Side-chain substitutions in a nanobody against a bacterial pyrophosphatase

The target is a pyrophosphatase from Pseudomonadota, possibly a single domain of it: MTLDEAADHCEQAWSSYAKRHGIRRDFNAFYLLKMQEELGELTRRYLEMTGGEYATKDGDALRKKFEGDCASVIGNALILARHFGVDITSKILEKFPAE

The starting nanobody, numbered sequentially rather than by an antibody scheme, is: EVQLQESGGGLVQAGGSLRLSCAASGRTFDIRDMGWFRQAPGKEREFVAEIYLRIGVIYYADSVKGRFTISRDNAKNTVYLQMNSLKPEDTAVYYCAAVEESFADFDYWGQGTQVTVSS

A model of the two together, with the target as the first chain:
Amino acid sequence: MTLDEAADHCEQAWSSYAKRHGIRRDFNAFYLLKMQEELGELTRRYLEMTGGEYATKDGDALRKKFEGDCASVIGNALILARHFGVDITSKILEKFPAE
Amino acid sequence: EVQLQESGGGLVQAGGSLRLSCAASGRTFDIRDMGWFRQAPGKEREFVAEIYLRIGVIYYADSVKGRFTISRDNAKNTVYLQMNSLKPEDTAVYYCAAVEESFADFDYWGQGTQVTVSS
Repeated sequence: MTLDEAADHCEQAWSSYAKRHGIRRDFNAFYLLKMQEELGELTRRYLEMTGGEYATKDGDALRKKFEGDCASVIGNALILARHFGVDITSKILEKFPAE
Repeated sequence: EVQLQESGGGLVQAGGSLRLSCAASGRTFDIRDMGWFRQAPGKEREFVAEIYLRIGVIYYADSVKGRFTISRDNAKNTVYLQMNSLKPEDTAVYYCAAVEESFADFDYWGQGTQVTVSS
């Protein structure tokens, strides 16, 4: 799966959800707010894995949730990029040069 | 491990108002979004309203926009649906729902509360 294919997949999931809920996708700040939310969730999961507030779950379940939270951060960043028309592949090459 | 309990349903005349409540208990800190759905006899369950609890964004179905208001009580793990200008078409069992994953189908459902709007 290429990055563009992953972005298409993530955007389709969001569009399908928006359609089912009658959501008009005209609140632009939503995508920034979702990025902040997803990063907060990833952080909380890491603290659960290392500090154990919810230690009654087994370590495999927490690890799986942490990996899912990583995917959620990336997926929502791709949705944001598509919403604002950002060519994210080009920008990654520009911001992280090989040399 | 999340339990949802609706209350506030009943019989009301057209043009009237009702306020539904949904109290969440259990591991509520995992809940990202909460919402209201309804199901009339012989019809599919339909979306009414949802709130993204952590960021405060709210969405409504077109059929209720301007008449219904979803809100929350930050201190009580409780979500409300204020229903104004009720119509007979609003007659349904109203369900509270909650989800742990963004953009996913809702995982937790209450038992429902009946709302009946007479003409």

Every statement about binding comes from a computed assessment of a modelled complex, so neither structures nor outcomes are measured.

The first trial changes the nanobody's phenylalanine 29 and isoleucine 55 to leucine. Phe29, in the CDR1 loop, rests against target Arg44, and Ile55, in CDR2, against target Phe30, Leu33 and Lys34. The pair is a predicted loss for binding, so the starting design remains the current lead. The variant has no reliable pose. Both sites stay hydrophobic, which suggests a problem of shape.

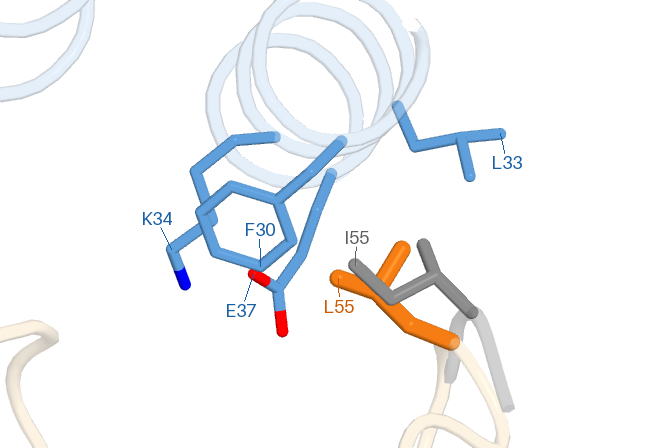
Isoleucine 55 to leucine, with the old side chain in gray, the new one in orange, and target Phe30, Leu33, Lys34 and Glu37 in blue. The close-ups each come from a single predicted structure, whose polar contacts are dashed; the discussion ignores those that don't recur across predictions.

The second trial changes arginine 32 to lysine in CDR1, with phenylalanine 103 to leucine and alanine 104 to proline in CDR3. Arg32 forms salt bridges with target Glu37 and Glu38, Phe103 lies among target Trp14, Tyr17, Phe30 and Lys34, and Ala104 grazes Tyr17. The computed verdict is an impaired binder. Its placement is uncertain, leaving lost aromatic packing, altered salt bridges and a constrained backbone all as possible causes.

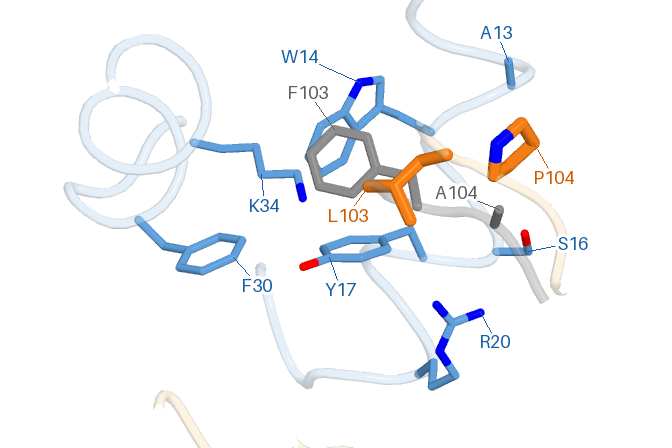
Phenylalanine 103 to leucine and alanine 104 to proline, near target Trp14, Tyr17, Phe30 and Lys34.

The third trial changes isoleucine 55 to valine, beside target Phe30, Leu33 and Lys34, and alanine 104 to phenylalanine, at the edge of target Tyr17. According to the prediction, this variant binds far worse than the current lead. No dependable contacts emerge. Valine may leave a gap, or the added ring may crowd the target helix.

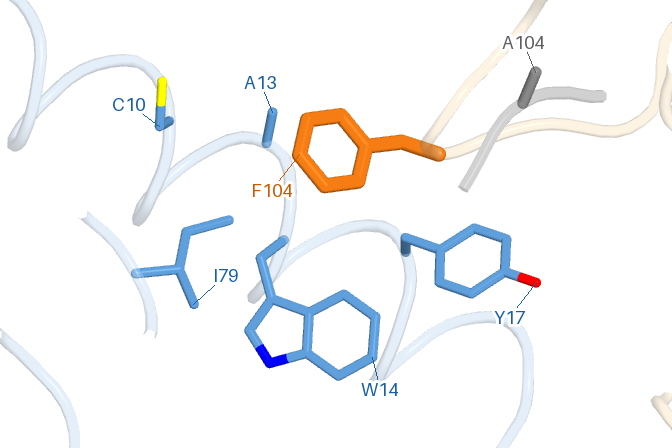
Alanine 104 to phenylalanine, near target Ala13, Trp14 and Tyr17.

The fourth trial changes only isoleucine 55 to lysine, at the same contact with target Phe30, Leu33 and Lys34. The expected effect is much weaker binding. The model finds no convincing arrangement, but a positive charge plausibly suits neither the nonpolar side chains there nor the target's own lysine.

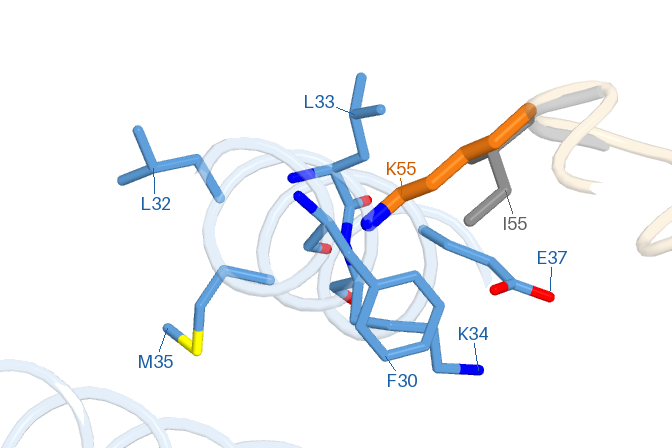
Isoleucine 55 to lysine, overlaid on the earlier design's pose beside target Phe30, Leu33 and Lys34.

The fifth trial combines isoleucine 55 to leucine with glutamate 101 to threonine. Ile55 leans on the patch around target Leu33, while Glu101, in CDR3, has no lasting target contact. The combination is a modelled loss for binding, with no trustworthy pose. Leu55 is shared with the first trial and so falls under suspicion, although neither trial isolates it.

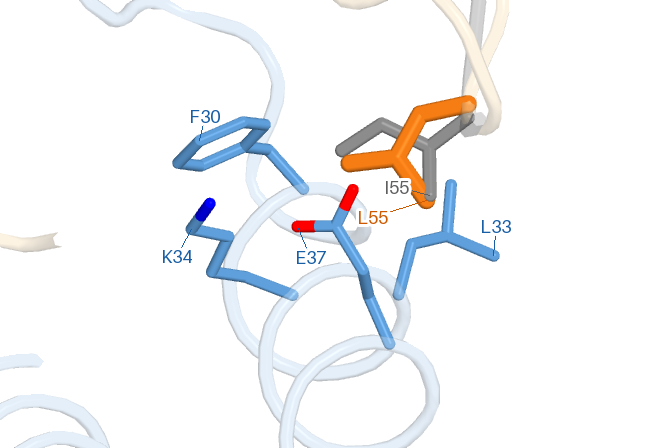
Isoleucine 55 to leucine, beside target Phe30, Leu33, Lys34 and Glu37.

The sixth trial changes arginine 27 to glutamine, arginine 54 to lysine and phenylalanine 103 to tyrosine. Arg27, in CDR1, has no steady partner, Arg54, in CDR2, pairs with target Glu41, and Phe103 sits against target Trp14, Tyr17, Phe30 and Lys34. The predicted verdict is an improved binder, and all three substitutions enter the current lead.

Gln27 remains free, and Lys54 keeps the arginine's contacts. Tyr103 leaves target Phe30, reaches Asn76 and Ile79, and hydrogen-bonds to Asn76. Elsewhere, binder Asp30 and Arg32 gain salt bridges to target Arg45 and Asp69, respectively. Tyrosine offers an attractive explanation, since it keeps the ring and adds a hydroxyl where a polar partner waits, but the credit belongs to the three substitutions together.

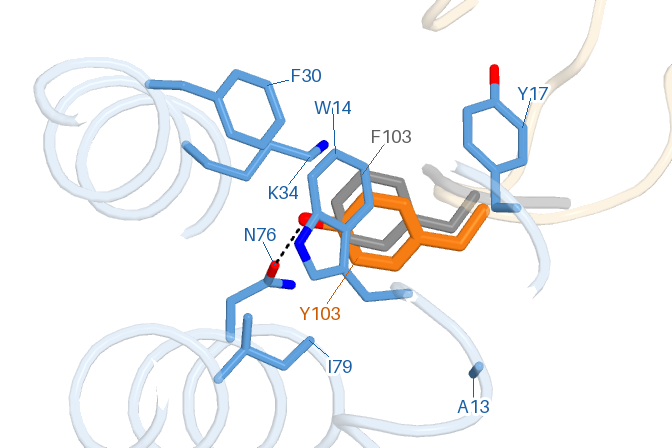
Phenylalanine 103 to tyrosine, among target Trp14, Tyr17, Asn76 and Ile79.

The seventh trial changes phenylalanine 29 to leucine and aspartate 105 to glutamate. Phe29 now only brushes target Arg44 and Glu48, while Asp105, in CDR3, forms a salt bridge with target Arg20. The variant is predicted to bind about as well as the current lead and is not kept. The Leu29 backbone hydrogen-bonds to target Arg44, and Glu105 scarcely meets Arg20. These changes may cancel, or both may matter little.

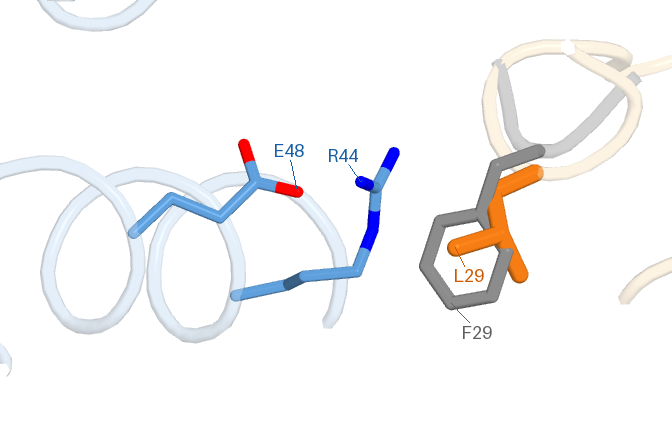
Phenylalanine 29 to leucine, beside target Arg44 and Glu48.

The eighth trial changes arginine 32 to lysine, glutamate 50 to serine and tyrosine 103 to proline. Arg32 pairs with target Glu37, Glu38, Glu41 and Asp69, Glu50 in CDR2 hydrogen-bonds to target Tyr17 and His21, and Tyr103 spans target Trp14 to Asn76. Binding is expected to become far weaker. No pose is credible enough to inspect, but serine lacks glutamate's reach and proline has neither aromatic ring nor hydroxyl, so several interactions may fail together.

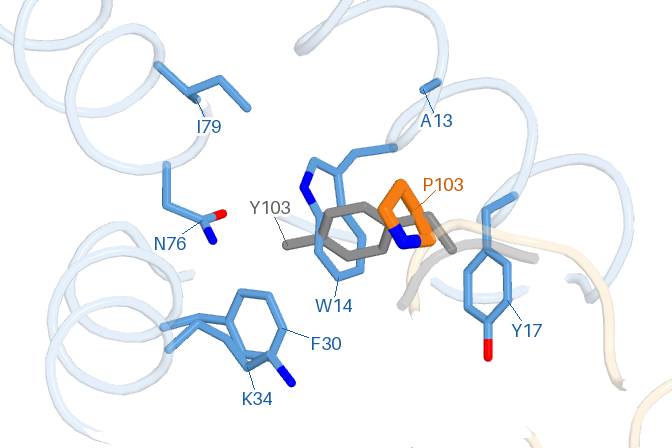
Tyrosine 103 to proline, among target Trp14, Tyr17, Lys34 and Asn76.

The ninth trial changes isoleucine 31 to threonine, at a CDR1 position with no persistent target contact. The substitution is a computed loss for binding and is set aside. Thr31 makes no steady contact either, so the contacts do not explain the result.

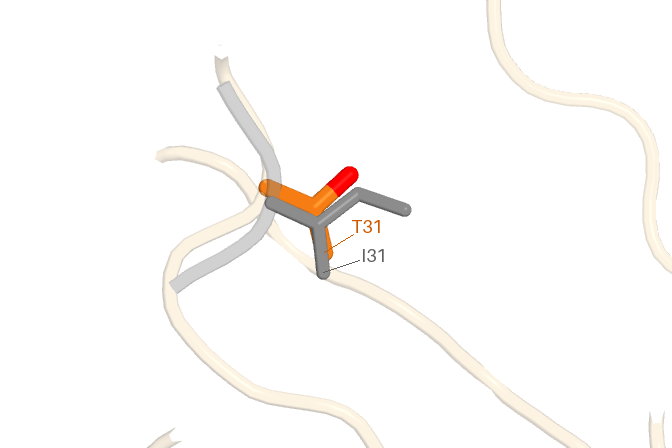
Isoleucine 31 to threonine, with no target residue near enough to draw.

The tenth trial joins isoleucine 31 to threonine with tyrosine 52 to phenylalanine. Ile31 lacks a steady partner, while Tyr52, in CDR2, lies against target Phe30 and Lys34. The model's verdict is an improved binder, and both substitutions pass into the current lead. Thr31 stays unengaged, and Phe52 keeps the tyrosine's neighbours. Because Thr31 alone is unfavorable, the gain points to Phe52. Perhaps the hydroxyl was partly buried without a good partner, a cost that phenylalanine avoids.

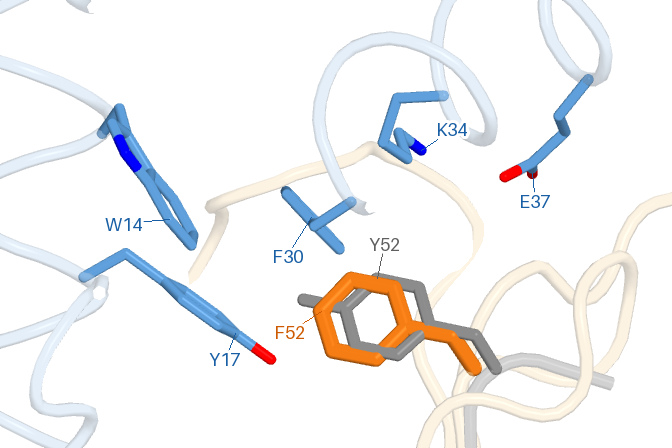
Tyrosine 52 to phenylalanine, near target Tyr17, Phe30 and Lys34.

The eleventh trial changes aspartate 105 to glutamate alone, lengthening the side chain that pairs with target Arg20. According to the prediction, the variant binds much like the current lead, which stays in place. Glu105 again makes only glancing contact with the arginine, suggesting that this salt bridge contributes little.

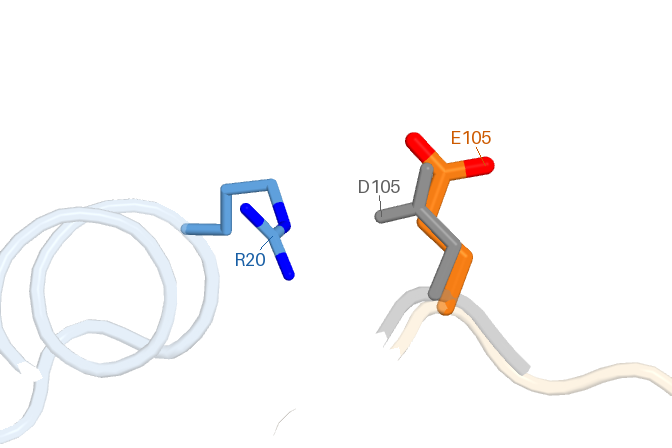
Aspartate 105 to glutamate, beside target Arg20.

The twelfth trial changes phenylalanine 52 to asparagine, tyrosine 103 to lysine and phenylalanine 106 to leucine. Phe52 touches target Phe30 and Lys34, Tyr103 occupies the site by target Trp14 and Asn76, and Phe106, in CDR3, covers target Tyr17 and His21. The predicted effect is much weaker binding. The variant cannot be placed with confidence. Removing three rings probably strips away much of the nonpolar packing, though their separate shares are unknown.

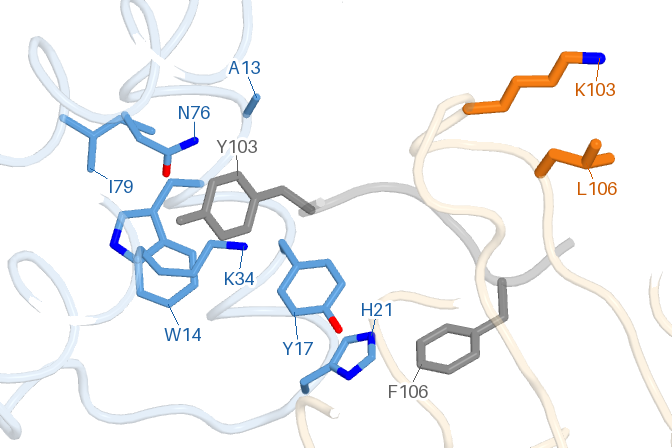
Tyrosine 103 to lysine and phenylalanine 106 to leucine, overlaid on the earlier design's pose near target Trp14, Tyr17, His21 and Asn76.

The thirteenth trial changes aspartate 33 to asparagine in CDR1, where the aspartate just skims target Tyr17. The substitution is a predicted gain for binding and joins the current lead. Asn33 hydrogen-bonds to that tyrosine, and binder Tyr103 gains a backbone hydrogen bond with target Arg20, while binder Ile55 slips off target Lys34. The amide is about the size of the carboxylate but can donate a hydrogen bond, and its neutrality may also be easier to accommodate near target Glu37.

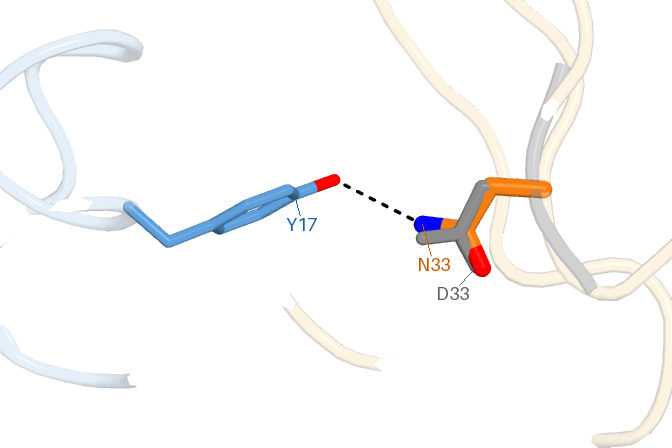
Aspartate 33 to asparagine, beside target Tyr17.

The fourteenth trial changes isoleucine 55 to leucine by itself. In the current lead, Ile55 touches target Leu33 and Glu37. The computed verdict is a greatly impaired binder. Leu55 keeps both neighbours and adds target Phe30 and Lys34, while binder Tyr103 loses its backbone hydrogen bond with target Arg20. Touching more residues need not mean fitting better. Leucine branches farther from the backbone than isoleucine and may nudge the nanobody out of position, although the contacts alone hardly account for so large a loss.

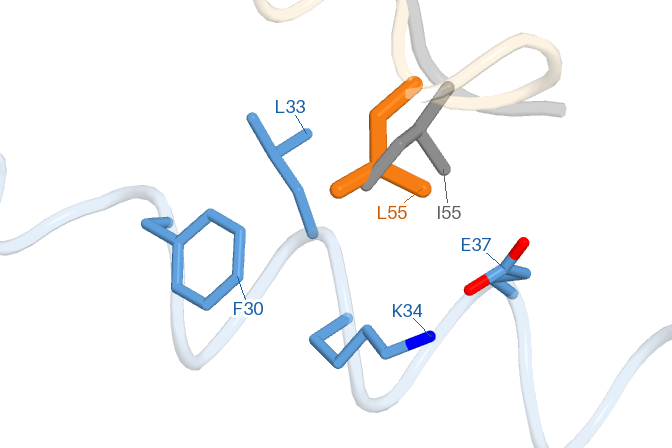
Isoleucine 55 to leucine, with target Phe30, Leu33, Lys34 and Glu37.

The fifteenth trial changes tyrosine 59 to histidine and tyrosine 103 to aspartate. Tyr59, in CDR2, rests on target Ile23, and Tyr103 contacts target Trp14, Tyr17, Arg20, Lys34, Asn76 and Ile79. In the prediction, the variant binds far worse than the current lead. His59 shifts to target Arg25 and Phe30, and Asp103 holds no stable contact. Hydrogen bonds from binder Glu50 to target His21 and binder Ser102 to target Lys34 also vanish. The vacated aromatic site is the likeliest cause, but His59 may contribute.

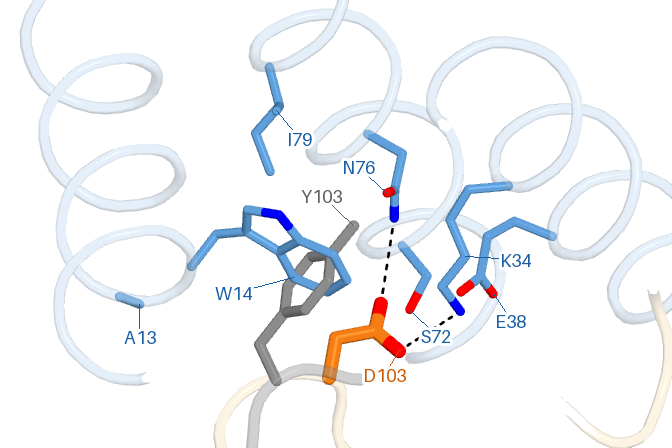
Tyrosine 103 to aspartate, near target Trp14, Lys34, Asn76 and Ile79.

The sixteenth trial changes lysine 54 to arginine, glutamate 101 to serine and tyrosine 103 to phenylalanine. Lys54 pairs with target Glu41, Glu101 has no steady partner, and Tyr103 hydrogen-bonds to target Asn76 and Arg20. The expected effect is far weaker binding. Arg54 reproduces the lysine's contacts and Ser101 stays free, whereas Phe103 keeps much of the packing but loses both hydrogen bonds. This supports a role for the tyrosine hydroxyl, again without isolating it.

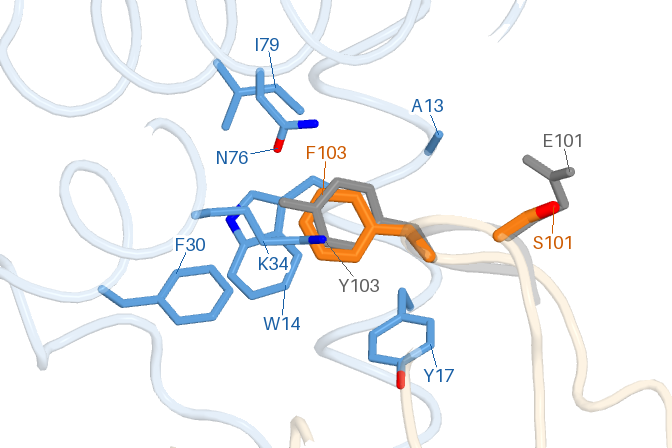
Tyrosine 103 to phenylalanine and glutamate 101 to serine, with target Trp14, Tyr17, Phe30 and Asn76.

The seventeenth trial changes aspartate 30 to arginine and glutamate 50 to glutamine. Asp30, in CDR1, forms salt bridges with target Arg44, Arg45 and Lys65, and Glu50 hydrogen-bonds to target Tyr17 and His21. The pair is a large predicted loss for binding. Arg30 finds target Glu48 but lies near the positive Arg45, and Gln50 only grazes target His21 and Ile23. Binder Asn33 loses its bond to target Tyr17, and binder Tyr103 lets go of target Arg20 and Ile79. Either the charge reversal or the disrupted hydrogen-bond network could be responsible.

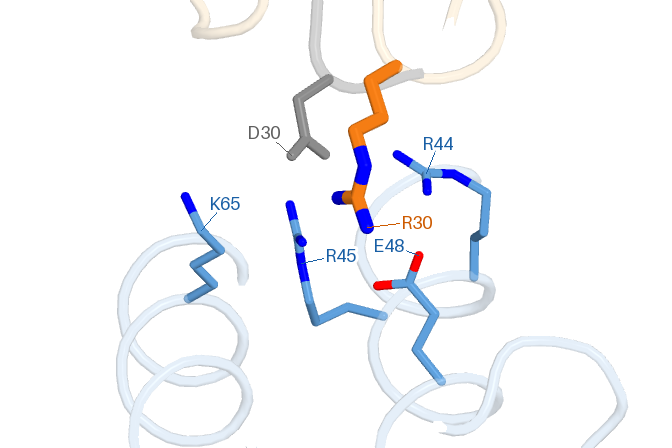
Aspartate 30 to arginine, among target Arg44, Arg45, Glu48 and Lys65.

The best design overall comes from the thirteenth trial and carries Gln27, Thr31, Asn33, Phe52, Lys54 and Tyr103. It is predicted to bind far better than the starting nanobody, with moderate confidence in the modelled interface.

Its sequence is: EVQLQESGGGLVQAGGSLRLSCAASGQTFDTRNMGWFRQAPGKEREFVAEIFLKIGVIYYADSVKGRFTISRDNAKNTVYLQMNSLKPEDTAVYYCAAVEESYADFDYWGQGTQVTVSS

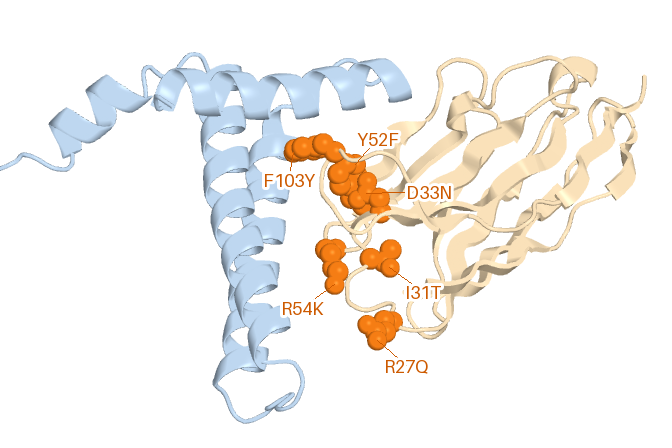
The whole final complex, with the target in pale blue, the binder in pale orange and the side chains that differ from the start as orange spheres.

Against this target, the predictions favor an aromatic core with polar groups placed where they find partners. On the binder, that means tyrosine at 103, reaching past target Trp14 and Tyr17 to Asn76, and phenylalanine at 52, against target Phe30. Binder Phe106 and Glu50 engage target Tyr17 and His21, and a neutral asparagine at 33 adds a hydrogen bond to that tyrosine. Isoleucine is preferred at 55, beside target Leu33.

Around this core, the favored design matches charges, with binder Asp30 facing target Arg44, Arg45 and Lys65, and binder Arg32 and Lys54 facing the acidic patch of target Glu37, Glu38, Glu41 and Asp69. Binder position 105 accepts either acidic residue. The predictions argue against leucine or lysine at 55 and, on the evidence of combined substitutions only, against nonaromatic residues at 52, 103 and 106, proline or a bulky ring at 104, and removal of the negative charges at 30 and 50.